# Side-chain swaps in a nanobody modelled against Protein yippee-like

The starting design was a 123-residue nanobody set against a metazoan Protein yippee-like, possibly a single domain of it.

Target sequence: MVRISKPKTFQAYLDDCHRRYSCAHCRAHLANHDDLISKSFQGSQGRAYLFNSVVNVGCGPAEERVLLTGLHAVADIHCNCKTTLGWKYEQAFESSQKYKEGKYIIELNHMIKDNGWD

Starting nanobody: QVQLVESGGGLVQAGGSLRLSCAASGFTVSTNDMGWYRQAPGKEREFVAAIFSIGGSTYYADSVKGRFTISRDNAKNTVYLQMNSLKPEDTAVYYCAVAVSRGPGGGESVGYWGQGTQVTVSS

Predicted structure:
């Protein structure tokens, strides 16, 4: 019986990162804690975190939405396993909100903390 | 049934102050993100201020920062907009808004609007 090494099951890996977030459903790596920008966001099912970058996510189409902090273009994001994760800010029309452009929200209920945590 | 009822609008001279109130029913203001928008004649509805339930953080449009203050009174289930140093450019219908916690865009999307209250600032 020929034994081959485990195939990679995800598009990208964060094996070297200290304190990693992974998909609660399929364990795909999602984000490095070092890319966390803010914990002060709300998602559809509780708290959400804003990240500078994420891996193993796909984006839906961007849609303009009236948010409490002004008009934004946002795209839903999902894990490679199709679990809905949050959204990406494509454009923010208020100057105070421009820091969010290109950044990702992942809801806490869709993540687990793995590797390097207390 | 979610309802938002604004009050406190009116006519005021430039440099004056007004306090807008938004009485909420059908939900609790302490657990929901809320804000204010305004719409001047012939213009798009624009963001004014927001107050978030977690942490109580507040955000303001550049045009009102330092002059307007959003706050809440949880016992009265009411959100306020204190408007100081009013300018003719602040003339608009002011709308109270509450975010919904469902769907894409999460808890930041406006789900319900009030009926609006007119603010007119004379020069």
């Amino acid at each position: 019986m020929v034994r081959i090494s485990k195939p990679k099951t995800f598009q990208a890996y964060l094996d070297d990162c200290h304190r990693r977030y992974s998909c609660a459903h399929c364990r795909a790596h999602l984000a490095n804690h070092d890319d966390l920008i803010s914990k002060s966001f709300q998602g559809s099912q509780g708290r959400a975190y804003l990240f500078n970058s994420v891996v193993n996510v796909g984006c839906g189409p961007a849609e303009e939405r009236v948010l409490l902090t002004g008009l934004h273009a946002v795209a839903d994001i999902h894990c490679n396993c199709k679990t809905t994760l949050g959204w990406k800010y494509e454009q923010a029309f208020e100057s105070s909100q421009k820091y969010k452009e290109g950044k990702y929200i992942i809801e806490l209920n869709h993540m687990i903390k793995d590797n390097g945590w207390d | 049934q979610v309802q938002l009822v604004e009050s406190g609008g009116g006519l005021v001279q430039a440099g004056g102050s007004l306090r807008l109130s938004c009485a909420a029913s059908g939900f609790t203001v302490s657990t929901n993100d809320m804000g204010w928008y305004r719409q001047a004649p012939g213009k798009e509805r624009e963001f004014v201020a927001a107050i978030f339930s977690i942490g109580g953080s507040t955000y303001y449009a550049d045009s009102v920062k330092g002059r307007f203050t959003i706050s809440r009174d949880n016992a009265k289930n009411t959100v306020y907009l204190q408007m100081n140093s009013l300018k003719p450019e602040d003339t608009a219908v002011y709308y109270c808004a509450v975010a919904v916690s469902r769907g894409p865009g999460g808890g930041e999307s406006v789900g319900y609007w009030g009926q609006g209250t007119q603010v007119t600032v004379s020069s």

Residues are numbered sequentially along each chain, without an antibody numbering scheme. All structures and binding outcomes here came from structure prediction, and none was measured.

The nanobody sat over the target's V66 to G70 stretch, a strand running into a loop. Its Y37, F47, A50, A99 and V110 gathered around target L68, while F52 and Y59 lay against target T69. In CDR3, E108 and V110 made backbone hydrogen bonds with target L68 and V66, respectively. Each variant was compared with the template, the best design up to that point.

## Y to P at position 59

Binder Y59, in CDR2, rested on target T69. With proline there, the variant ranked better and became the template. P59 only grazed target T69, S96 and Q97, so the contacts do not explain the gain.

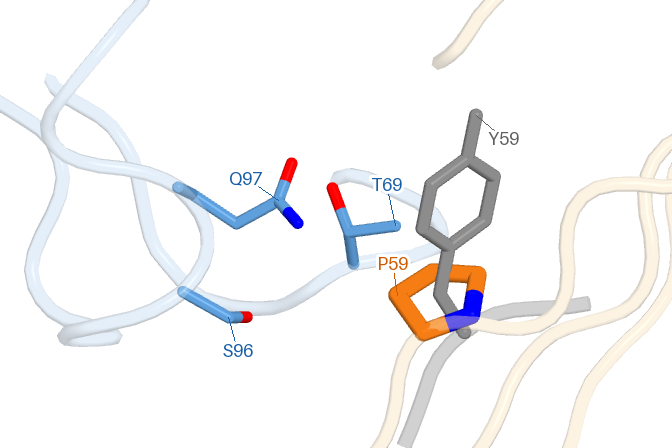
Y to P at position 59 near target T69, S96 and Q97, with the old side chain gray, the new one orange and target residues blue. The close-ups each come from a single predicted structure, whose polar contacts are dashed; the description keeps to bonds found in a majority of the models.

## G to R at position 35

Binder G35, in CDR1, lay just within reach of target L68. The arginine variant was a far poorer predicted binder and could not be placed reliably on the target. Glycine probably leaves room for the leucine that a long, charged side chain would take away.

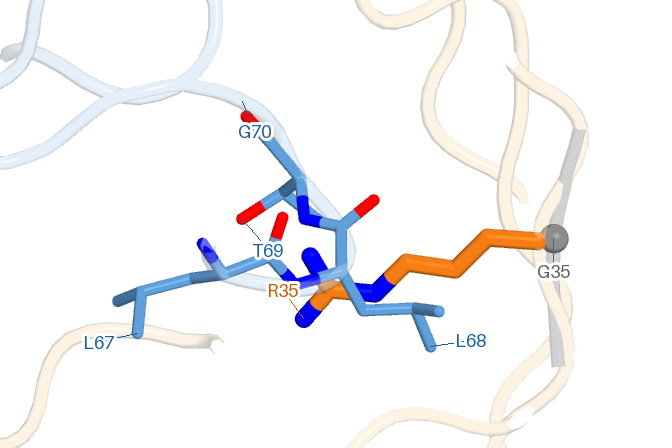
G to R at position 35, laid onto the earlier pose beside target L67, L68, T69 and G70.

## G to W at position 106

In CDR3, G106 brushed target W87. Tryptophan left the ranking about where it was, and the template stayed. The new ring leaned on target R65, but binder E108 stopped packing against target Y89, so gain and loss may have cancelled.

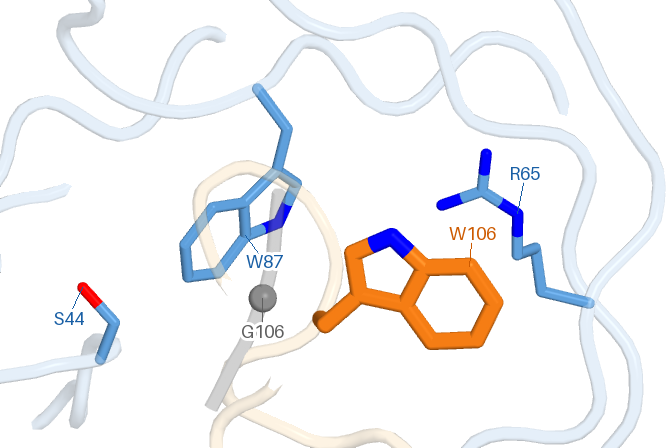
G to W at position 106, with target S44, R65 and W87.

## E to D at position 108

Binder E108 lay against target F41, L67, W87 and Y89, hydrogen-bonding to Y89 as well as to the L68 backbone. Aspartate was inferior by the score. It kept only the L67 contact and the backbone bond. The charge was unchanged, which suggests that the shorter side chain lacked the necessary reach.

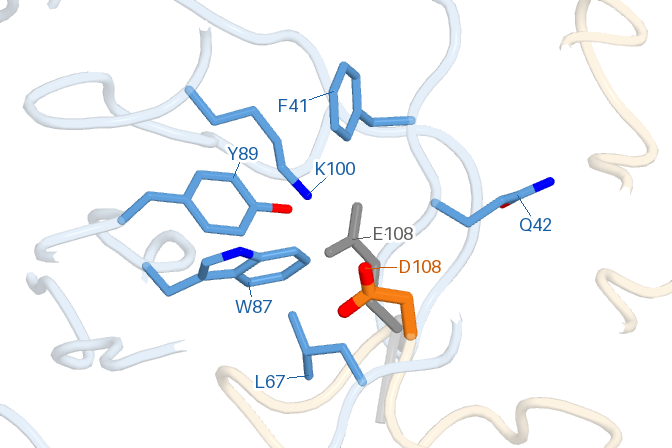
E to D at position 108, with target F41, Q42, L67, W87, Y89 and K100.

## F to W at position 52

The CDR2 residue F52 sat against target T69. The tryptophan variant ranked worse, although it touched both T69 and L68. The larger ring may have fitted this loop less comfortably, but the contacts show no clear cause.

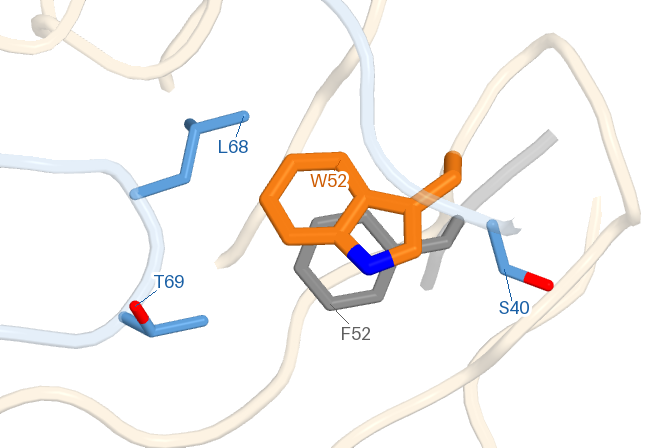
F to W at position 52, with target S40, L68 and T69.

## G to M at position 105

Binder G105, in CDR3, made only glancing contact with target W87. Methionine was neither a better nor a poorer predicted binder, and was not kept. It spread over target R65, L67, V74 and W87, while binder S101 lost contact with target S44. Covering this largely hydrophobic patch apparently brought no net benefit.

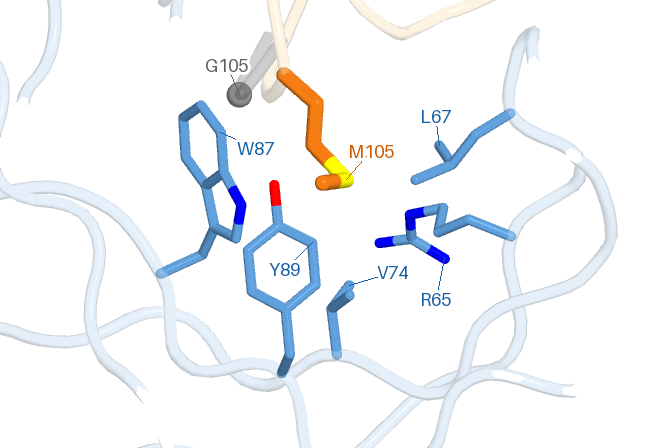
G to M at position 105, with the old binder laid onto the new pose near target R65, L67, V74 and W87.

## D to Q at position 33

In CDR1, D33 scarcely reached target Q42 and L68. Glutamine proved superior by the score and joined P59 in the template. Q33 settled against both residues, and the backbone of binder Y60 gained a hydrogen bond to target S96, though E108 lost its packing on target Y89. A longer, neutral side chain plausibly suits a site between an amide and a leucine.

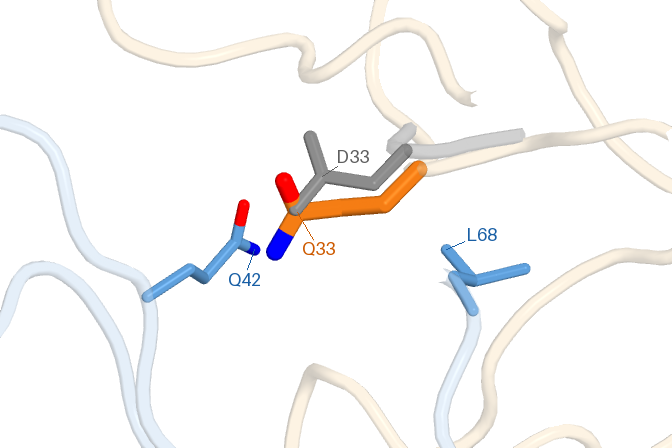
D to Q at position 33, with target Q42 and L68.

## P to Y at position 59 and G to V at position 105

In the new template, P59 rested on target T69, and G105 skimmed target L67, V74 and W87. The double swap ranked worse. V105 pressed against those three residues and R65, whereas Y59 only brushed target Q97 and Y99. Binder F52 and E108 also gained packing, but this variant alone could not show which swap caused the decline.

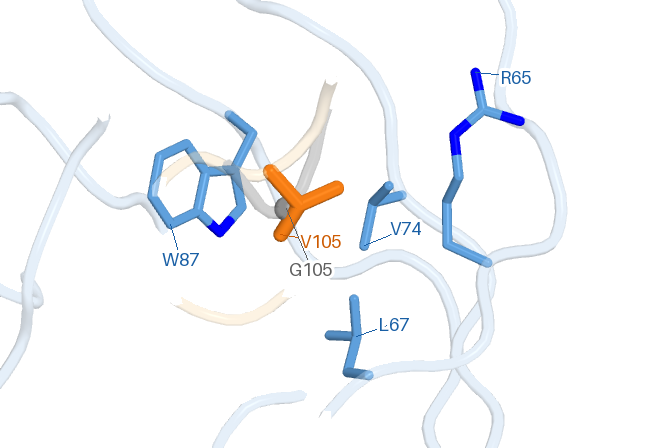
G to V at position 105 in the double variant, with target R65, L67, V74 and W87.

## P to Y at position 59

Here the proline against target T69 was changed by itself, giving a poorer predicted binder. Tyrosine still touched T69, and binder E108 gained contact with target W87, so no lost contact accounts for the result. It did suggest that tyrosine had contributed to the preceding decline.

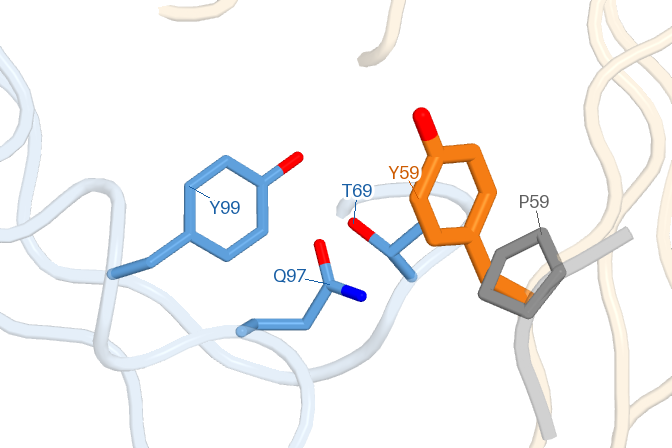
P to Y at position 59, with target T69, Q97 and Y99.

## G to R at position 35

With Q33 in the template, G35 still had only a light contact with target L68. The arginine variant ranked far worse and yielded no trustworthy pose. As before, crowding of the target's loop was the likely cause.

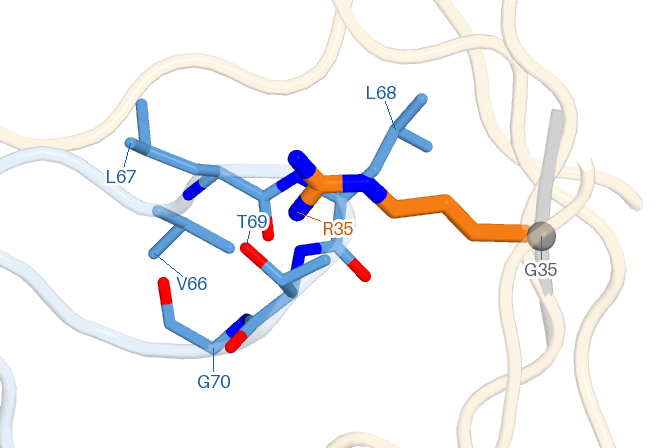
G to R at position 35, laid onto the earlier pose beside target V66 through G70.

## E to Y at position 108

The template's E108 touched target L67 and hydrogen-bonded to Y89 and the L68 backbone. By the score, tyrosine was far inferior. It lay instead along target Q42, G43 and S44, bonding to the G43 backbone, and all the glutamate's contacts were gone. The bulky ring apparently could not occupy the same site.

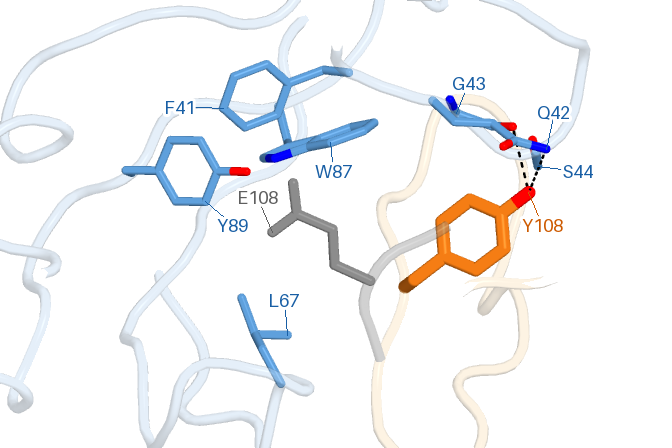
E to Y at position 108, with target Q42, G43, S44, L67 and Y89.

## G to L at position 105

Leucine replaced the glycine that grazed target L67, V74 and W87, and the variant ranked worse. L105 contacted target R65, V74 and W87, and binder E108 regained packing on target Y89. Since methionine had been tolerated, leucine's shape seems a likelier problem than its size, though the contacts do not settle this.

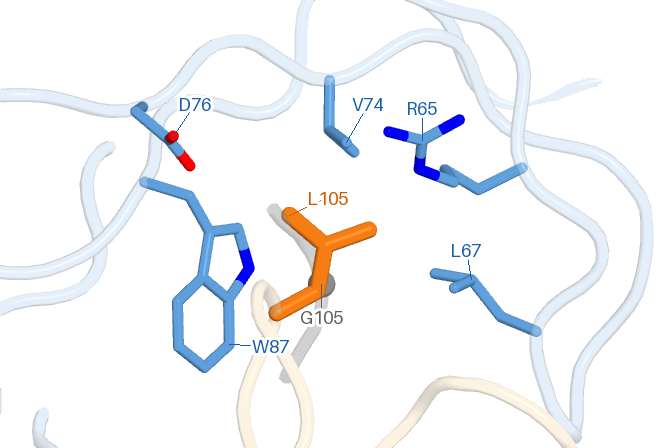
G to L at position 105, with target R65, L67, V74, D76 and W87.

## G to V at position 105

The same lightly engaged glycine was next swapped for valine alone. The ranking hardly moved, and glycine stayed. V105 met target L67, V74 and W87, and E108 again packed against target Y89. As with methionine, extra hydrophobic contact seemed to offer no advantage.

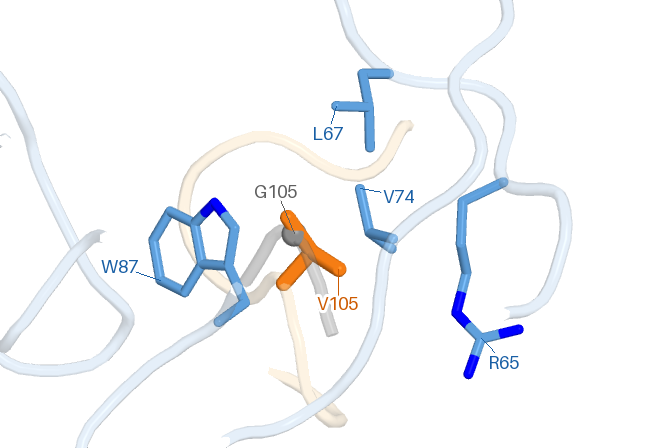
G to V at position 105, with target R65, L67, V74 and W87.

## Q to E at position 33 and G to V at position 105

Binder Q33 lay against target Q42 and L68, while G105 skimmed target L67, V74 and W87. Together, the swaps made a poorer predicted binder. V105 covered its patch and target R65, but E33 kept only L68. Binder G107 gained a backbone bond with target Q42, and Y60 lost its bond to target S96. Because valine alone had been neutral, glutamate was the likely culprit, consistent with the earlier benefit of replacing aspartate.

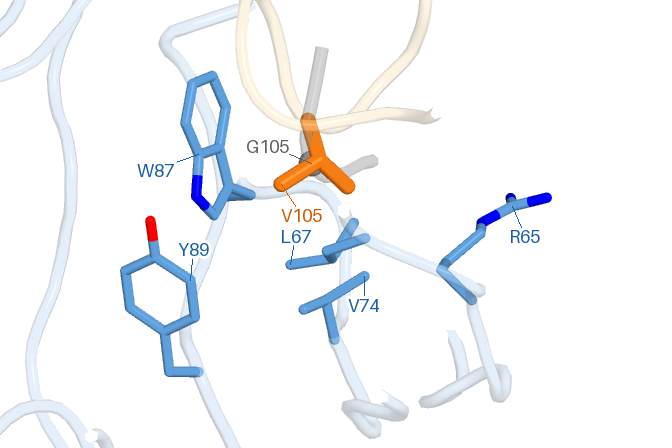
G to V at position 105 in the variant also carrying E33, with target R65, L67, V74, W87 and Y89.

## P to Y at position 59 and A to G at position 99

Binder P59 touched target T69, and binder A99, in CDR3, sat against target L68. This pair ranked better and was carried forward. G99 only grazed L68, while Y59 lay against the helical target residues Q97 and Y99, hydrogen-bonding to the latter. Binder T31 and G107 gained backbone bonds to target Q42, and F52 reached target F41. In exchange, Q33 lost its packing on Q42, and V110 its backbone bond with target V66.

Tyrosine alone had ranked worse on this template, so G99 made the difference in its company. Removing a methyl group may have let the nanobody settle differently around L68, although G99 was never tried with P59.

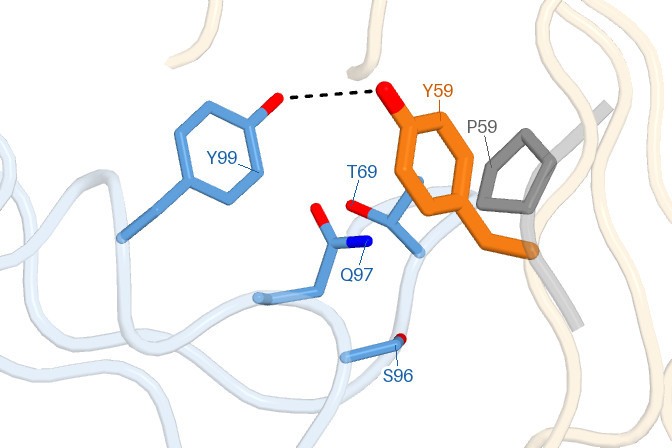
P to Y at position 59 in the variant also carrying G99, with target T69, S96, Q97 and Y99.

## The resulting design

That last variant was the best overall, ranking far better than the start, with a confidently predicted interface. With Y59 restored, it differed from the start only by Q33 and G99.

Final nanobody: QVQLVESGGGLVQAGGSLRLSCAASGFTVSTNQMGWYRQAPGKEREFVAAIFSIGGSTYYADSVKGRFTISRDNAKNTVYLQMNSLKPEDTAVYYCAVGVSRGPGGGESVGYWGQGTQVTVSS

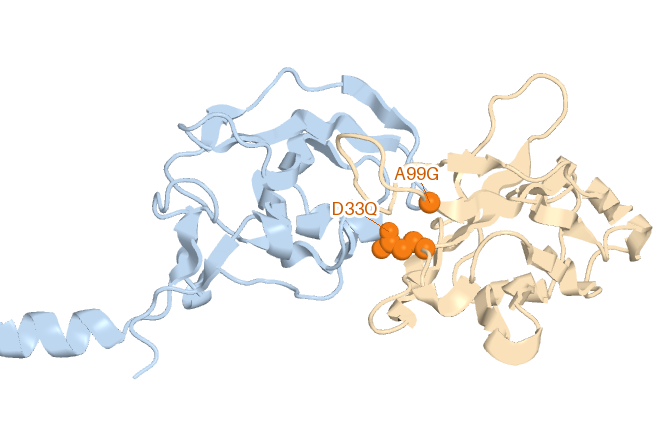
The whole final complex, with the target pale blue, the binder pale orange and side chains that differ from the start as orange spheres.

## What this target wants from a binder

The predictions favor aromatic and hydrophobic residues around the target's V66 to G70 stretch, supplied by binder Y37, F47, A50, F52, V110 and W113. Of these, only F52 was varied, and it outranked tryptophan. Target L68 seems to need room, with glycine favored at binder position 35 and, alongside Y59, at 99.

Binder position 108 favors glutamate, which in the final model bonded to the target's L68 backbone, T69 and Y89 and formed a salt bridge with K100. Position 33 favors neutral glutamine over an acid. Position 59 depends on context: proline was preferred with A99, while tyrosine with G99 bonded to the target's helix.

The predictions argue against arginine at binder position 35, aspartate or tyrosine at 108, and leucine at 105. Other added bulk at 105 or 106 made more contacts without improving predicted binding.